# Shaping a nanobody against a CHRD domain

The target is a CHRD domain-containing protein from Burkholderiales, possibly a single domain of it, and the binder is a nanobody. Every structure and binding outcome here comes from prediction, with nothing measured. Numbering runs sequentially along each chain and follows no antibody scheme.

Target: MLTACSGGGALSSNTLTASLNGAQEIPPNASAATANGMATVDMATQVLTATVTSTGMAGTAAHIHNGAPGTNGPVVFPLTETPAGSGRWSTTVTLSGEELHLLQSGNYYFNIHSLIFPNGEIRGQIMARQPTRGGY

Starting nanobody: EVQLQESGGGLVQAGGSLRLSCAASGRGFSIKVAGWFRQAPGKEREFVAEINPSGSRSYYADSVKGRFTISRDNAKNTVYLQMNSLKPEDTAVYYCAAPQSSWSGGIYWGQGTQVTVSS

Modelled complex:
Amino acid sequence: MLTACSGGGALSSNTLTASLNGAQEIPPNASAATANGMATVDMATQVLTATVTSTGMAGTAAHIHNGAPGTNGPVVFPLTETPAGSGRWSTTVTLSGEELHLLQSGNYYFNIHSLIFPNGEIRGQIMARQPTRGGY
Amino acid sequence: EVQLQESGGGLVQAGGSLRLSCAASGRGFSIKVAGWFRQAPGKEREFVAEINPSGSRSYYADSVKGRFTISRDNAKNTVYLQMNSLKPEDTAVYYCAAPQSSWSGGIYWGQGTQVTVSS
């Protein structure tokens, strides 16, 4: 059941997603590698759990960066590949209020680096799910 | 500080073989992802091969698939490139590469080793 209730339920967690590819890099590249990313925030604790799973590349590093779409920005959080070489990257961190705001406003992106693309091979903005449009 | 040292280059006849080595030195540094790149005179450096930290996955440029094999010995902190069926177009300086850390996208590069394939 979809409810429009205010309050407590909306404060438990928030899930954002990303689709990573080379076309979103700056400058864009033609890499065939892809990744799916997910970021879940427990709104009561502000603990972020972020995961990215890549295919078709050997990543050297993965990060969350601070940068609006179309811009490059600094590393904010590194991710750890576990197991090593698997393409599966994750981190768990507690967010500040400013970091939470930046995440929720679409200013954070995942980036995976490689030897071929040391500044980043594939990138995806971390975006909240679009709200469902009710009746007009 | 971390250094990557290539060895094993030289002059070889077409159809021959060479094995390159890349040894890493520096306290506390272990090679994670590693790769080989090459640069011929007047050309941009190009990707040759890379290998993941465990050695379970390798990726190759199309021009070398089936002829070159990348491998590693983690106990020796060393990466290898076995080059078979060499062609004159494989003539280049070969560079070893490895990431500096997971925090940055920085790359350590070796000094390079010359491979010359005569026809």

In the starting model, V33 in CDR1 sits against target A58, T60 and L115. Framework F37 covers target L115 and I116, with F47 also reaching the latter. In CDR2, N52 and P53 meet the target's A84–G85 loop, while Y59 lies on target M57 and A58. CDR3 places P99 on target T60, W103 on target V75 and P78, and I107 on target L115. Its S102 and W103 make backbone hydrogen bonds to H63 in a target strand.

## 1. I107P

The CDR3 substitution I107P is predicted to bind far more weakly than the starting design. Isoleucine rests on target L115, whereas the proline variant has no reliable placement. Proline may both spoil that hydrophobic contact and strain the loop, so I107 stays.

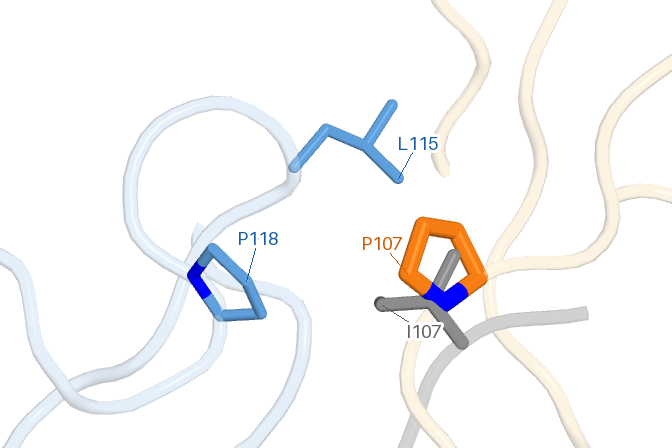
I107P beside target L115 and P118, with the old side chain gray, the new one orange and target residues blue. Dashes in these pictures mark polar contacts in a single prediction; the text follows the consensus of the predictions, so the two can differ.

## 2. S101Y

S101Y, also in CDR3, comes out far behind the starting design in the prediction. Serine only grazes target A61, and with tyrosine the model cannot settle on a binding mode. There may be too little room for a ring, and serine is retained.

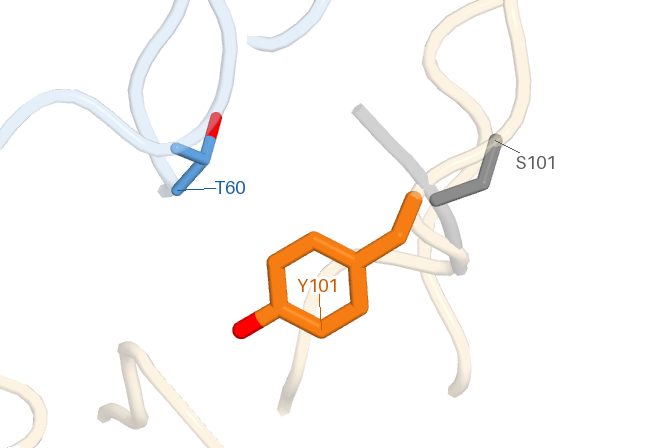
S101Y near target T60, with the variant laid onto the earlier design's pose.

## 3. K32R

K32R in CDR1 is predicted to boost binding over the starting design. Lysine has no consistent partner, but arginine donates a hydrogen bond to the backbone of target T60. Both are positive, so the gain probably reflects the reach and geometry of the guanidinium group. This variant becomes the current lead.

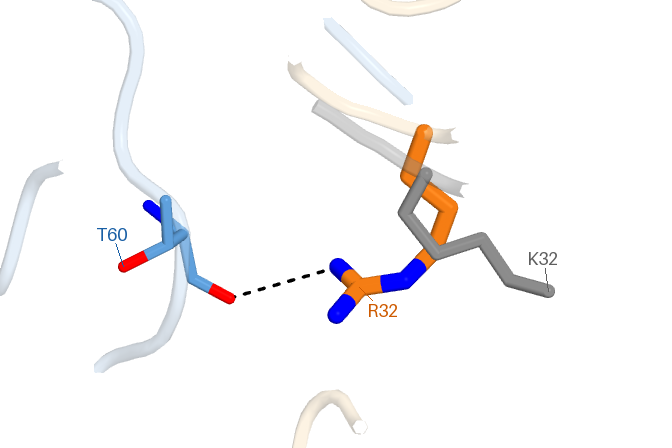
K32R next to target T60.

## 4. R57F

With R57F in CDR2, the nanobody is predicted to bind far more tightly than the current lead. Arginine makes no lasting contact, while phenylalanine lies across target G56, M57 and A58. That uncharged loop plausibly offers a good seat for a flat, nonpolar ring.

The neighbors adjust too. Binder Y59 leaves this loop for target I116, and binder E50 also meets target I116, though it comes close to the like charge of target E121. R57F joins K32R in the current lead.

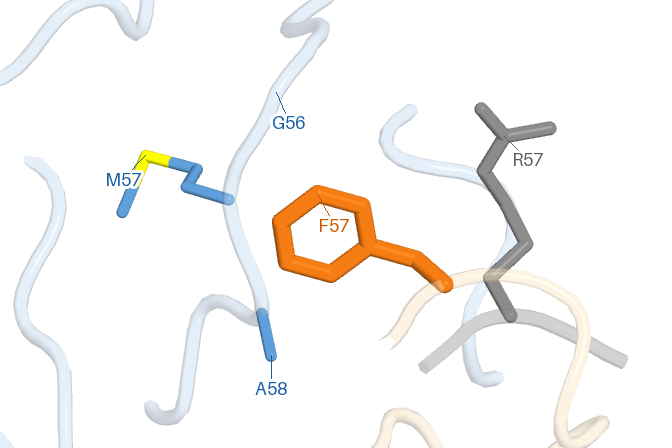
R57F alongside target G56, M57 and A58.

## 5. R32K and S104R

Pairing the reversion R32K with S104R in CDR3 gives a variant far inferior by the score. In the current lead, R32 now only brushes target T60, as S104 does target A61, and neither replacement finds a stable partner. Losing such light contacts hardly explains the drop, and this variant alone cannot apportion the blame. Neither substitution is kept.

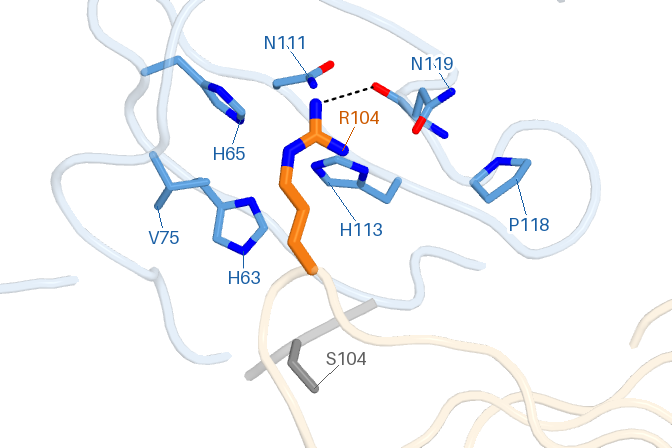
S104R with surrounding target residues, including H63, H65, H113 and P118.

## 6. R32K

R32K alone is predicted to diminish binding. The glancing contact with target T60 again disappears, so arginine seems to be worth more than its contacts suggest, and it stays. The loss is smaller than with the pair, implying that S104R carries its own cost in that combination.

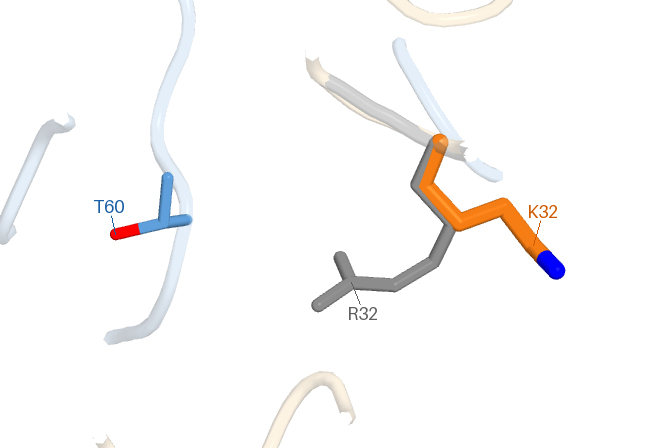
R32K near target T60.

## 7. A97M

A97M, at the base of CDR3, falls far behind the current lead in the prediction. Alanine just reaches target L115, and the methionine variant cannot be placed with confidence. The longer side chain probably crowds this part of the interface or disturbs the loop's footing. A97 remains.

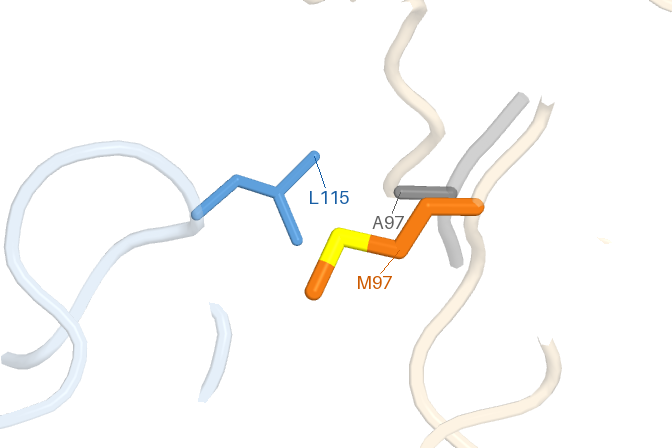
A97M beside target L115.

## 8. P99S and W103I

Two CDR3 substitutions, P99S and W103I, are together superior to the current lead by the score. Serine keeps proline's contact with target T60. Isoleucine, like tryptophan, rests on target P78 and makes the backbone hydrogen bond to target H63. Meanwhile, binder S102 gains contact with target W89.

A freer backbone and a smaller hydrophobic side chain may let the loop settle better, although neither substitution can be credited separately. Both pass into the current lead.

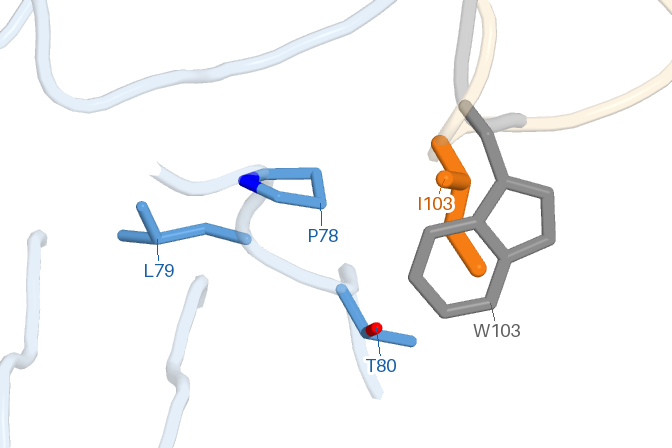
W103I with target P78, L79 and T80.

## 9. G105P

G105P in CDR3 comes out about level with the current lead in the prediction. Glycine skims target T60 and A61, whereas proline sits against target A61, H63 and H113. The extra packing brings no clear benefit, perhaps because restricting the backbone offsets it. The current lead keeps glycine.

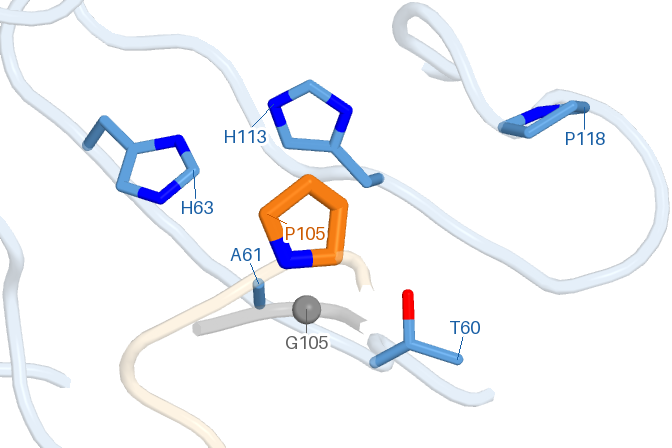
G105P among target T60, A61, H63, H113 and P118.

## 10. I107Q

The I107Q variant is predicted to bind more weakly. Glutamine preserves the contact with target L115 and adds a hydrogen bond to the backbone of target S114. That bond may not repay the cost of stripping water from an amide beside a leucine. Together with the proline result, this suggests a preference for an ordinary aliphatic side chain, and isoleucine stays.

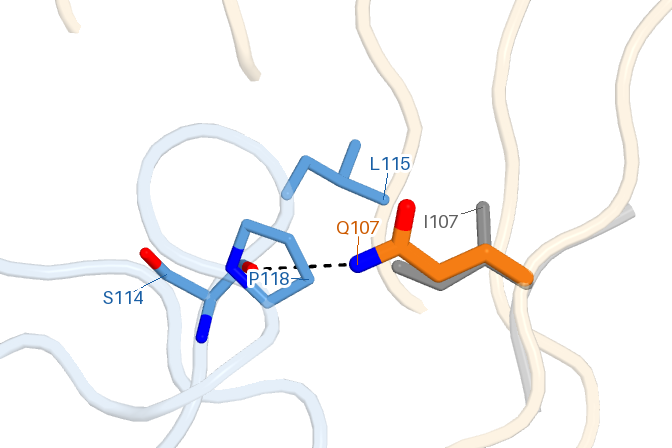
I107Q near target S114, L115 and P118.

## 11. R32Y

R32Y is predicted to diminish binding sharply. In the current lead, R32 now forms a salt bridge with target E81, while tyrosine holds no steady contact. Binder E50 and Y59 also lose target I116, and binder S102 loses target W89.

New contacts from binder I31 to target A84, and from binder S101 to target T60 and E81, do not compensate. Since lysine also falls short in earlier leads, the position seems to need arginine's shape as well as its charge. R32 is retained.

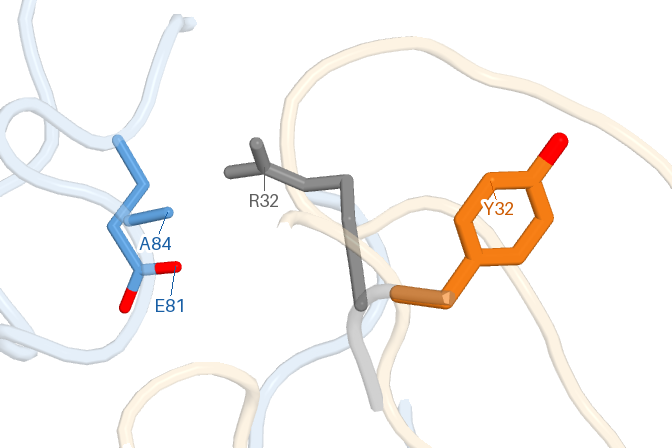
R32Y with target E81 and A84.

## 12. E50M and S99L

Combining E50M in CDR2 with S99L in CDR3 is far inferior by the score. E50 lies against target A58 and I116, and S99 against target T60, but the variant has no dependable bound arrangement. Leucine might be too bulky, or methionine might upset the local packing; the two effects cannot be separated. Both substitutions are dropped.

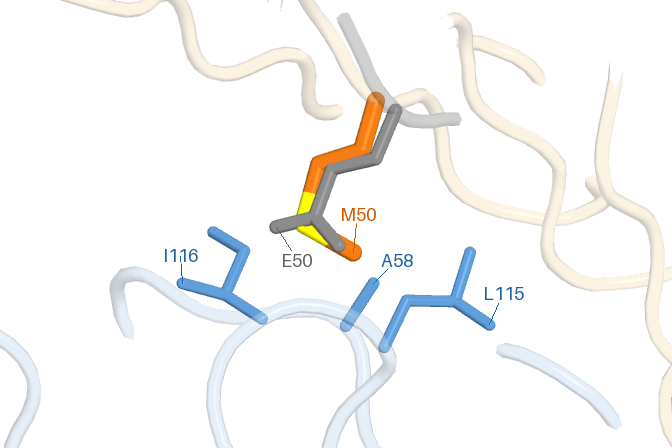
E50M near target A58, L115 and I116.

## 13. V33P

V33P in CDR1 is predicted to bind far more weakly than the current lead. Valine spans target A58, T60 and L115, while proline keeps the first two and loses the leucine. Binder I31 picks up target A84 without rescuing the variant. The lost contact and proline's backbone constraints may both contribute, and valine stays.

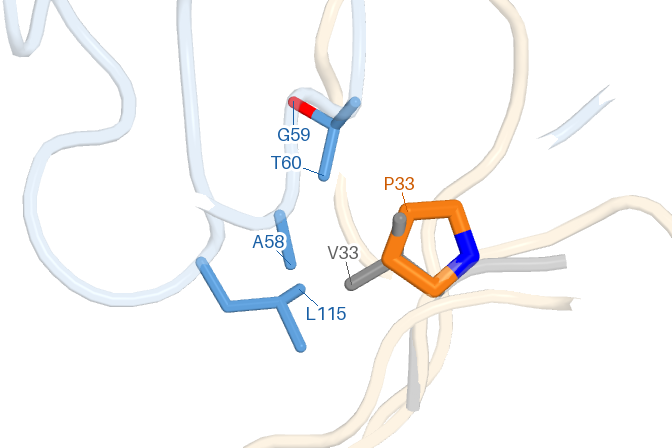
V33P beside target A58, G59, T60 and L115.

## 14. Y59W

Y59W in CDR2 comes out behind in the prediction. Tyrosine leans on target I116, but tryptophan finds no regular partner, and binder E50 loses its contact with that isoleucine too. The larger ring probably cannot fit the same way, so Y59 is kept.

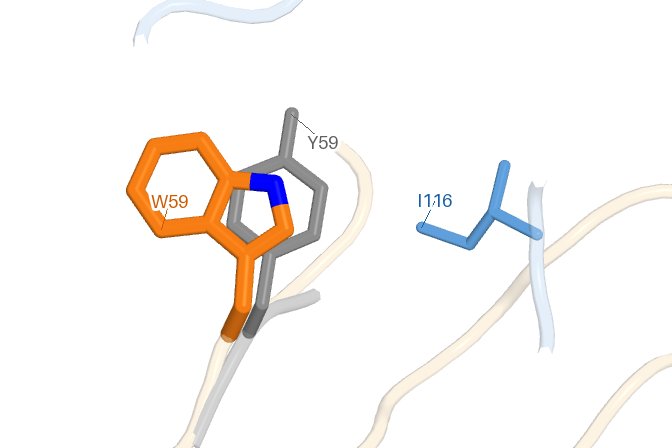
Y59W near target I116.

## 15. V33I

V33I is predicted to diminish binding greatly. Isoleucine retains target A58, T60 and L115 and adds target G59, while binder N52 loses contact with target A58. These modest changes do not fully explain the loss, though an extra carbon in a snug site could displace its neighbors. Valine remains.

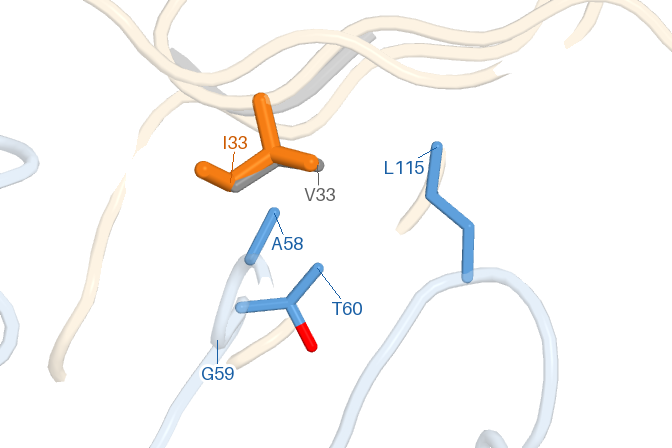
V33I among target A58, G59, T60 and L115.

## The final design and what the target favors

The best design is variant 8, which carries K32R, R57F, P99S and W103I. It is predicted to bind far more tightly than the starting nanobody, with a confidently modelled interface.

Final nanobody: EVQLQESGGGLVQAGGSLRLSCAASGRGFSIRVAGWFRQAPGKEREFVAEINPSGSFSYYADSVKGRFTISRDNAKNTVYLQMNSLKPEDTAVYYCAASQSSISGGIYWGQGTQVTVSS

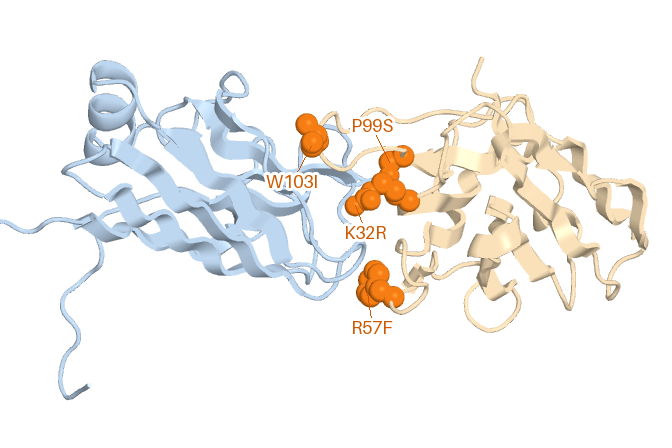
The final complex, with the target pale blue, the binder pale orange and side chains that differ from the start as orange spheres.

The predictions favor closely fitted, largely nonpolar cover over two target loops, G56–A58 and L115–I116. Binder F57 supplies an aromatic face to the first and gives the largest gain. Binder F37, F47, E50, Y59, A97 and I107 surround the second, although the framework pair is never varied. Binder V33 links the two loops and appears to need valine's particular size and shape.

Among polar contacts, the predictions favor arginine at binder position 32, within reach of target T60 or E81. The backbone hydrogen bond from binder position 103 to target H63 persists from start to finish, and isoleucine serves well there when paired with S99.

They disfavor added bulk at binder positions 33, 59, 97 and 101, proline at 33 or 107, glutamine at 107, and lysine or tyrosine at 32. The E50M and S99L pair is also disfavored, as, probably, is S104R. An extra contact or hydrogen bond is not enough to improve predicted binding on this surface; the side chain apparently has to suit the space and chemistry around it.